Client: The target is a bacterial LysR family transcriptional regulator.

Target sequence: MPLNTEGLHLHPLPYHEPLIAALPASWPEAARPGLTLSALNHRPLFWFKRERNPGFFDYTRRIFDRAGYAPTYVEEPAEHDVLLARIARGEGMILLPASFSAIQRQGVAFCPVAEGDAMPLSLGVIYAPHQAESVQQWLSLLDGILATG

Starting minibinder: SNYPIMHVIRLNRNEVLLTIIVKSDREAIVYNSKGRVVEVLTASMSRAERGRRLKRAIEDAIR

Backbone model:
């Protein structure tokens, strides 16, 4: 379900994490250095539905078009464990934040792609406008801990 | 009473990762997307300790 942010303030956080490919370890592409998305055109891509975030969906489509990447989309499972299990079985790949590589899932390889820095994970904080002063110390703390790390 | 609420969201998917109930400048309760408490931040902690725990909660929620 899309998040309803009507009437809320958005505080962007200084957190940007590149996307990397999560793909079956059995695919030959998992062993290749310098992987680009166009090398993966014949592979299905697990991806979110446009309705979830039309702006980011359209942005990534422009990046894909520029890269010559035109995958068949497969609807992304809601649960990450289900997603990773299906990838391990060879059903497709996904682009997800680089920190997922710390999970170490058997049968899944995490591979940087040339286009990953153009599509970073970004975070924000939403809150009611009338509560802005009450949350300022926490927003300041979040900015500090994420900017340094 | 009505404590302030902050939601940490993944902007890429418009997805709530954490809900933070703010009790004061130094006290908060952090819930994950399933509604479970994952951190209780208290005034007896240093600011650095509250920060470290909050950063960990965010990193865990991203995965």

Consultant: All the structures and binding effects here come from computation, not measurement.

Client: What do P4T and R13V do to the binder?

Consultant: The modelled interaction gets much weaker. Binder R13 lies against target F48 and R52, with a backbone hydrogen bond to R52 and a salt bridge to E76. Valine keeps none of this and only grazes target N53. Binder residue 4 also trades target Q131 and S134 for V135. The lost salt bridge may matter, but the two substitutions are not separated.

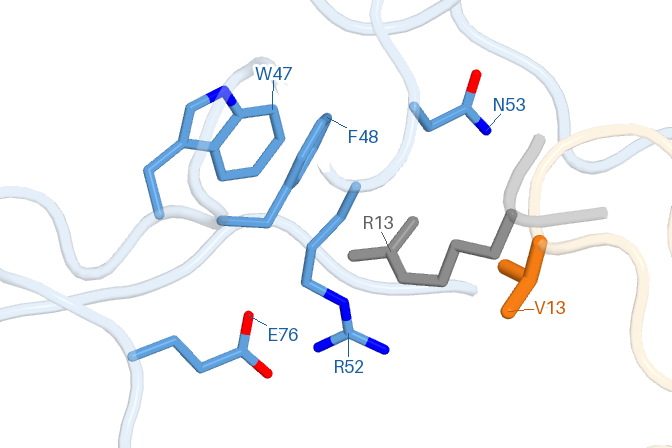
R13V near target F48, R52, N53 and E76, with the old side chain gray, the new one orange and target residues blue. Here and below, any dashes link polar atoms that lie close in one sampled model; a bond that most other predictions lack is treated as absent in the text.

Client: How about H7F with I58V?

Consultant: This mutant is inferior by the score. H7, in the binder's first strand, pairs backbone to backbone with target I126. The binder settles differently, and F7 loses that pairing, meeting target V125, V135 and W138 instead. Binder residue 58, in the helix, stays marginal to the interface.

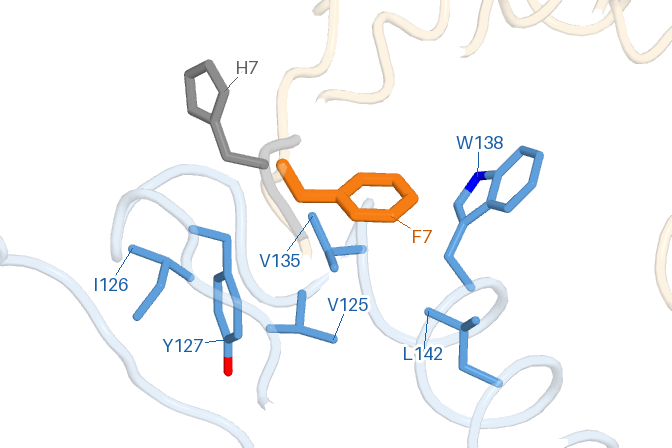
H7F among target V125, I126, V135 and W138, with the old binder overlaid on the new pose.

Client: And I5T, H7Y and I58V?

Consultant: They are predicted to be damaging. Binder T5 keeps the backbone hydrogen bond to target Q131, Y7 stays paired with target I126, and V58 remains peripheral. Those contacts explain little, though elsewhere binder R13 loses its hydrogen bond to target R52.

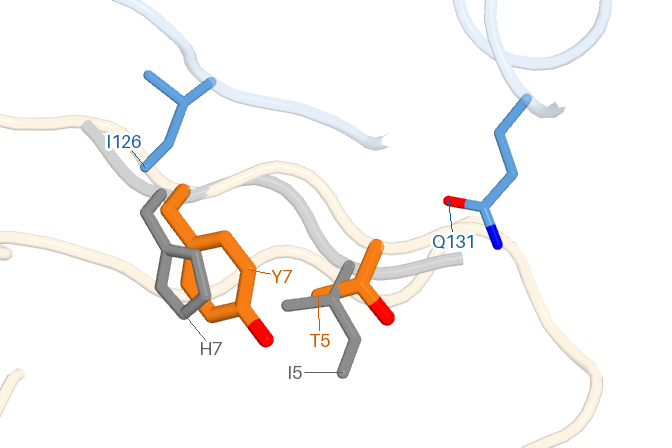
H7Y and I5T beside target I126 and Q131.

Client: What if H7F comes with N14Q?

Consultant: The modelled interaction weakens. Again the binder repositions, and F7 leaves target I126 for V125, V135 and W138. Binder N14, in the second strand, hydrogen-bonds to the backbone of target R52 and touches N53, whereas the longer glutamine finds no lasting partner. Either loss could contribute.

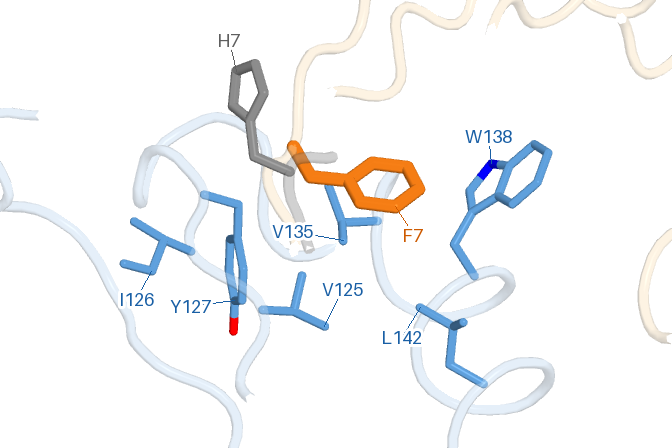
H7F near target V125, I126, V135 and W138.

Client: What happens with L11R and R26M?

Consultant: The pair is predicted to be tolerated. In a binder loop, L11 rests against target L10, S122, L123 and G124, with backbone hydrogen bonds to N53 and S122. Arginine keeps all of these, its long stem presumably standing in for leucine, and adds a hydrogen bond to S122. Binder residue 26 only brushes target W138 in either form.

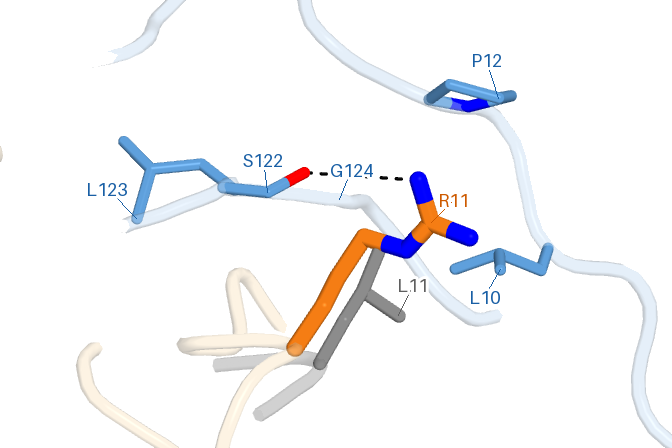
L11R against target L10, S122, L123 and G124.

Client: How do R13Q and R47K fare?

Consultant: By the score, they are inferior to the current lead. Binder Q13 moves to target G55 and F56, giving up F48, R52 and the salt bridge to E76, which a neutral amide cannot form. Binder N14 loses its hydrogen bond too. K47, in the binder's helix, retains contact with target L141, so position 13 is the likelier cause.

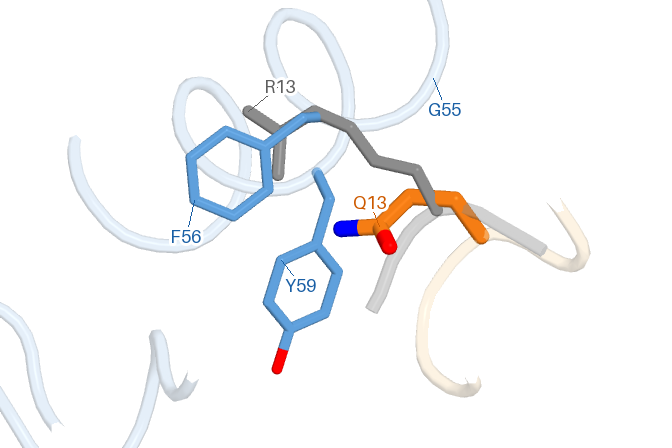
R13Q near target G55 and F56, with the old binder superimposed on the new pose.

Client: What about H7Y, V8L and R10Q?

Consultant: The score is essentially unchanged. In the binder's first strand, L8 reaches target L13 and L123 more fully than valine reaches its neighbours, and Q10 keeps contact with target L121. Binder Y7 holds the backbone pairing with target I126 but loses the packing against it. Gains and losses may cancel.

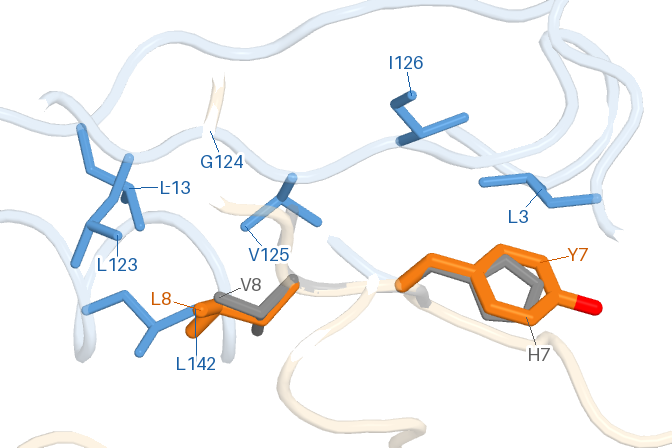
H7Y and V8L near target L13, L123 and I126.

Client: And P4Q with R10Y?

Consultant: The prediction is that they are damaging. Binder Y10 adds target L123 to its contact with L121, but Q4 exchanges target S134 for V135, and binder I5 loses its hydrogen bond to target Q131. Proline's rigid ring may help position this end of the binder.

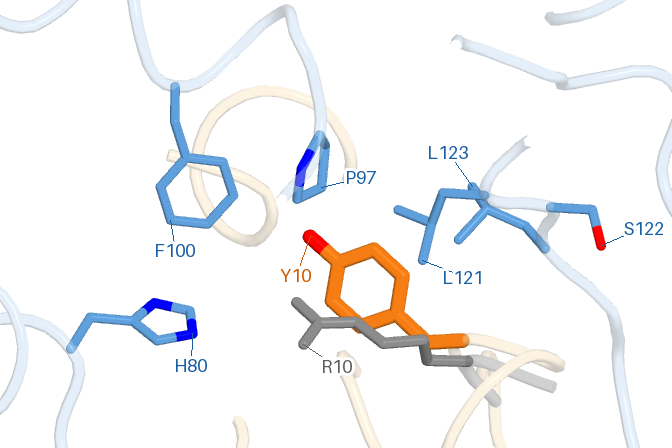
R10Y beside target L121 and L123.

Client: What do L11S, L17Q and I58Y give?

Consultant: They give a weaker modelled interaction. Binder S11 gains hydrogen bonds to target S122 but is too short to cover L10, L123 and G124, and neighbouring binder N12 loses its hydrogen bonds to the backbone of target P120 and S122. Binder Q17 drops a faint contact with target L123, while Y58 gains packing with Y15 and L123. The disturbed loop is a plausible cause.

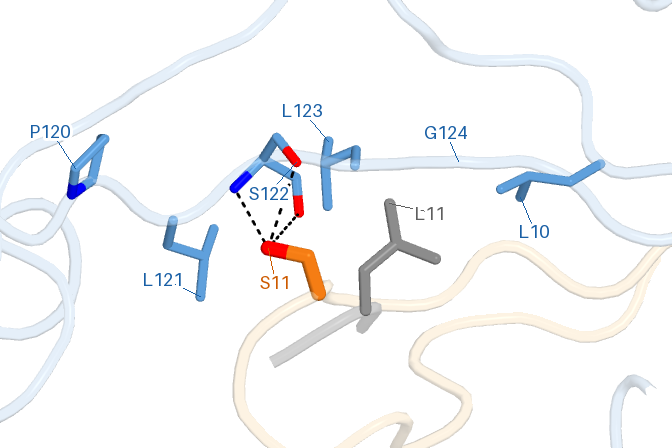
L11S near target L10, S122, L123 and G124.

Client: And L11E with L17S?

Consultant: This mutant is level with the current lead by the score. Binder E11 loses target L10 but keeps S122, L123, G124 and both backbone hydrogen bonds. S17 gives up only that faint contact with target L123. With arginine also tolerated, reach seems to count for more than charge at binder position 11.

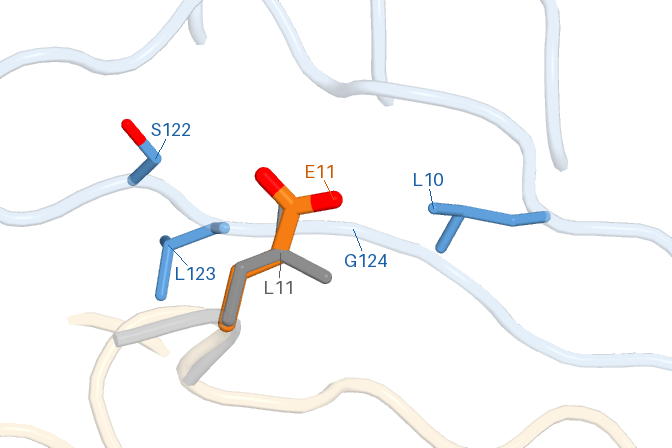
L11E beside target L10, S122, L123 and G124.

Client: What is the effect of R13P and R63E?

Consultant: The modelled interaction becomes weaker. Binder P13 only skims target R52 and N53, with no salt bridge to E76, and the preceding loop residues lose contacts, perhaps because proline constrains the backbone. At the binder's C-terminus, E63 loses the backbone hydrogen bond to target H80. Both substitutions could share the blame.

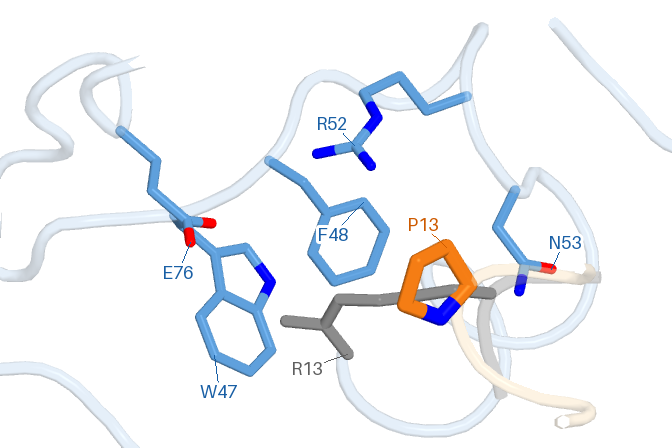
R13P near target F48, R52, N53 and E76.

Client: How about P4M and E15F?

Consultant: They are predicted to be damaging. Like glutamine, methionine at binder position 4 touches target Q131 and V135 rather than Q131 and S134. Binder F15, in the second strand, has only the glancing contact with target R52 that glutamate has. It does remove a negative charge near that arginine, but the contacts offer no clear explanation.

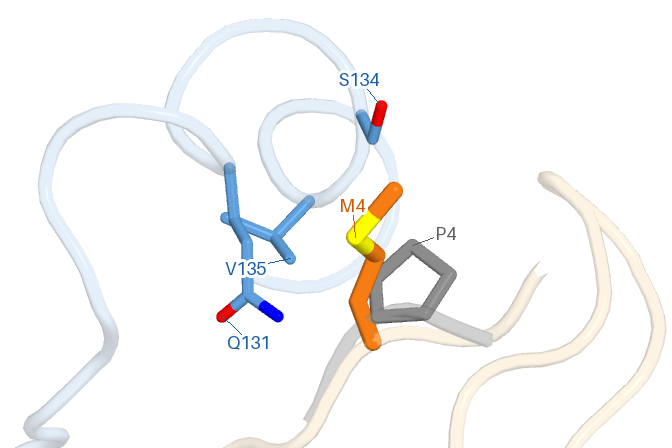
P4M beside target Q131, S134 and V135.

Client: What about H7F with R47F?

Consultant: This combination is inferior by the score. Here binder F7 keeps the backbone pairing with target I126, but packs against L3 instead. Binder F47 still meets target L141, while binder R50 loses target W138. All three H7F mutants lose packing with I126, though so does the tolerated H7Y mutant, so that cannot be the whole explanation.

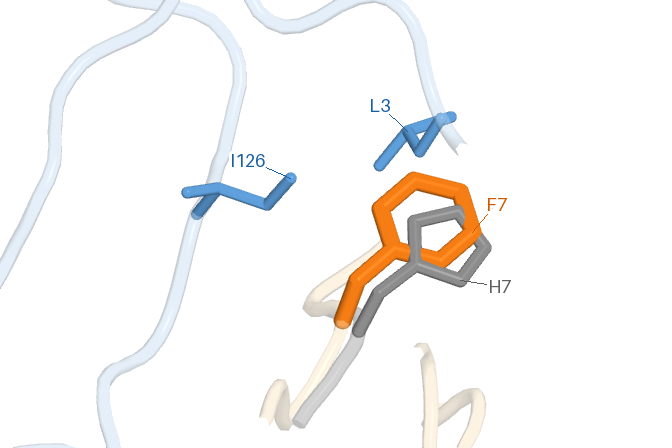
H7F near target L3 and I126.

Client: And R13H, A28L and R47F?

Consultant: The modelled interaction is weaker. Binder H13 keeps target F48, but the shorter, mostly neutral side chain makes no salt bridge to E76, and the hydrogen bond to R52 goes. Binder L28 and F47 keep target W138 and L141, respectively, yet binder R50 and L54 both lose W138. Two parts of the interface change, so the cause is uncertain.

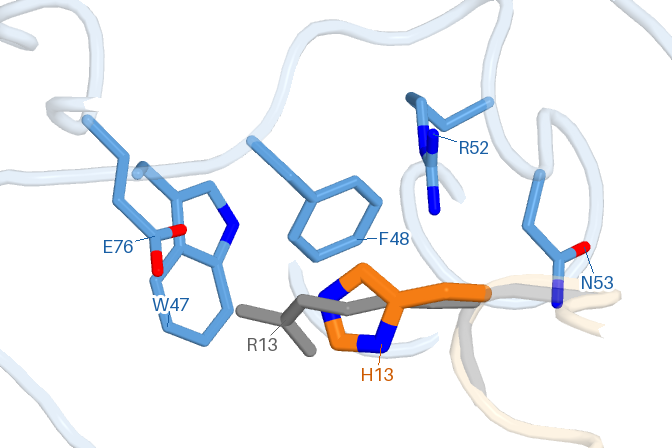
R13H near target F48, R52 and E76.

Client: What do P4T and G51I do?

Consultant: Together they are predicted to be damaging. Binder T4 retains target Q131 and S134 this time. In the binder's helix, I51 makes fuller contact with target L141 and I145 than glycine does, while R50 loses target W138. The added bulk may displace the helix, although losing proline could also matter.

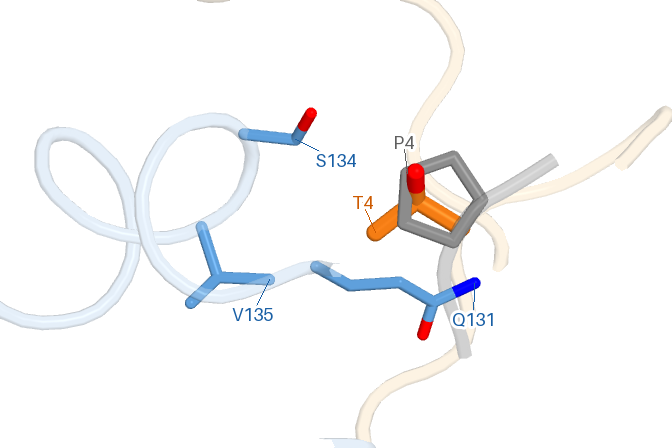
P4T beside target Q131, S134 and V135.

Client: How do H7Q, R10D and N14G compare?

Consultant: This mutant is superior by the score and becomes the current lead. Binder Q7 keeps both pairing and packing with target I126, and D10 keeps target L121. Binder G14 loses the hydrogen bond to target R52, but binder E15 now forms a salt bridge with that arginine. The new bridge or the binder's reduced positive charge may help, though no substitution can be credited alone.

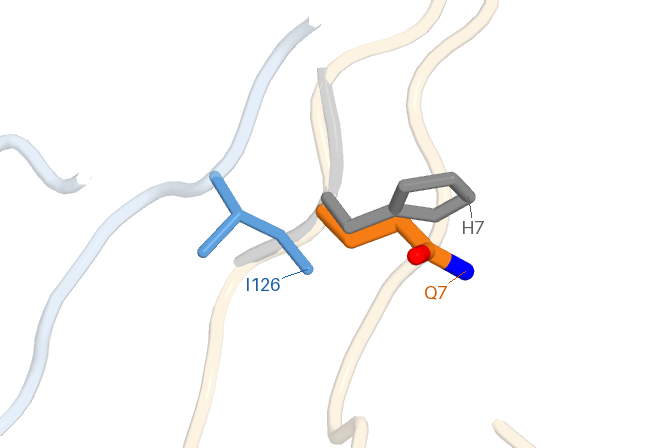
H7Q against target I126.

Client: What happens when R50Q and K55S are added to that?

Consultant: They are predicted to be tolerated, with no clear gain, so the current lead stays. In the binder's helix, Q50 still lies against target W138, and S55 draws back from target I145. Binder R47 gains a hydrogen bond to the backbone of target Q137. Neither replaced positive charge appears essential.

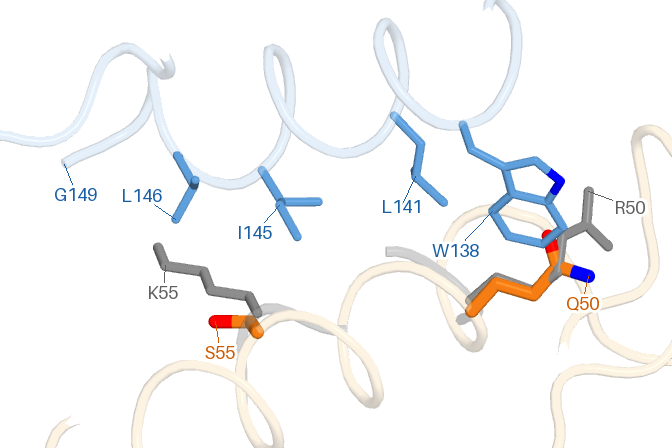
R50Q and K55S near target W138 and I145.

Client: And G14N with E15K on the current lead?

Consultant: The modelled interaction gets stronger, and both substitutions are kept. Binder N14 returns, restoring its hydrogen bond to the backbone of target R52 and its contact with N53. Binder K15 gives up the salt bridge and only grazes target R52 and A78, so that bridge is evidently dispensable. The restored asparagine is a plausible source of the gain, but it is not isolated.

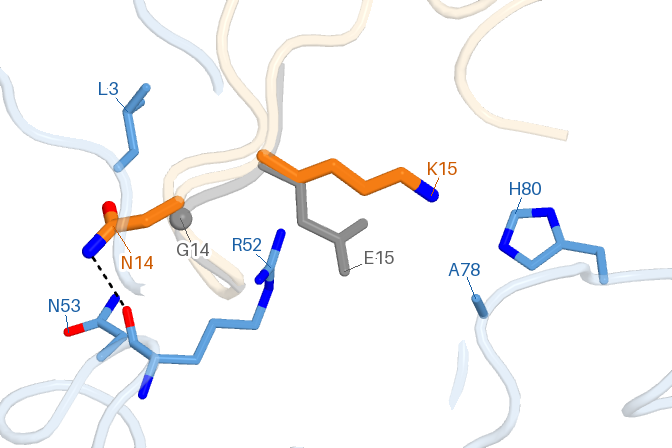
G14N and E15K near target R52, N53 and A78.

Client: Which design is best overall?

Consultant: That last mutant, which differs from the start by H7Q, R10D and E15K. It is far superior to the start by the score, and its interface is predicted with confidence.

Final sequence: SNYPIMQVIDLNRNKVLLTIIVKSDREAIVYNSKGRVVEVLTASMSRAERGRRLKRAIEDAIR

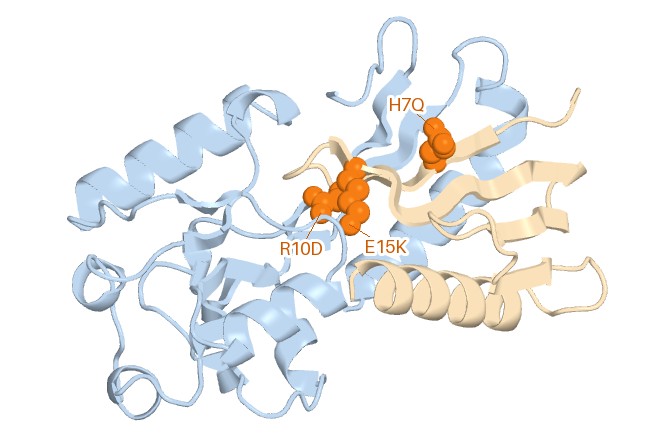
The final complex, with the target pale blue, the binder pale orange and side chains that differ from the start as orange spheres.

Client: So what does this target want from a binder?

Consultant: The predictions favor a first strand that pairs through binder positions 7 and 9 with target I126 and G124, followed by a loop whose residues 11 and 12 hydrogen-bond to target N53 and S122. Binder position 11 suits a side chain with reach, such as leucine, arginine or glutamate. They also favor binder R13 bridging to target E76 and N14 bonding to target R52. Glutamine at binder position 7, aspartate at 10 and lysine at 15 do well as a set.

On the other side, binder M6, V22, A28, L41 and L54 give target W138 a nonpolar surround, with L54 also covering target L141 and L142. Binder I62 meets target Y15 and L121. Most of these are never varied, so their role is inferred from contacts.

The predictions argue against replacing binder R13 or P4, and against phenylalanine at 7 or 47. Serine at 11 and isoleucine at 51 are also suspect, on thinner evidence. Each of these appears only alongside other substitutions, and extra hydrophobic contact alone does not reliably improve predicted binding.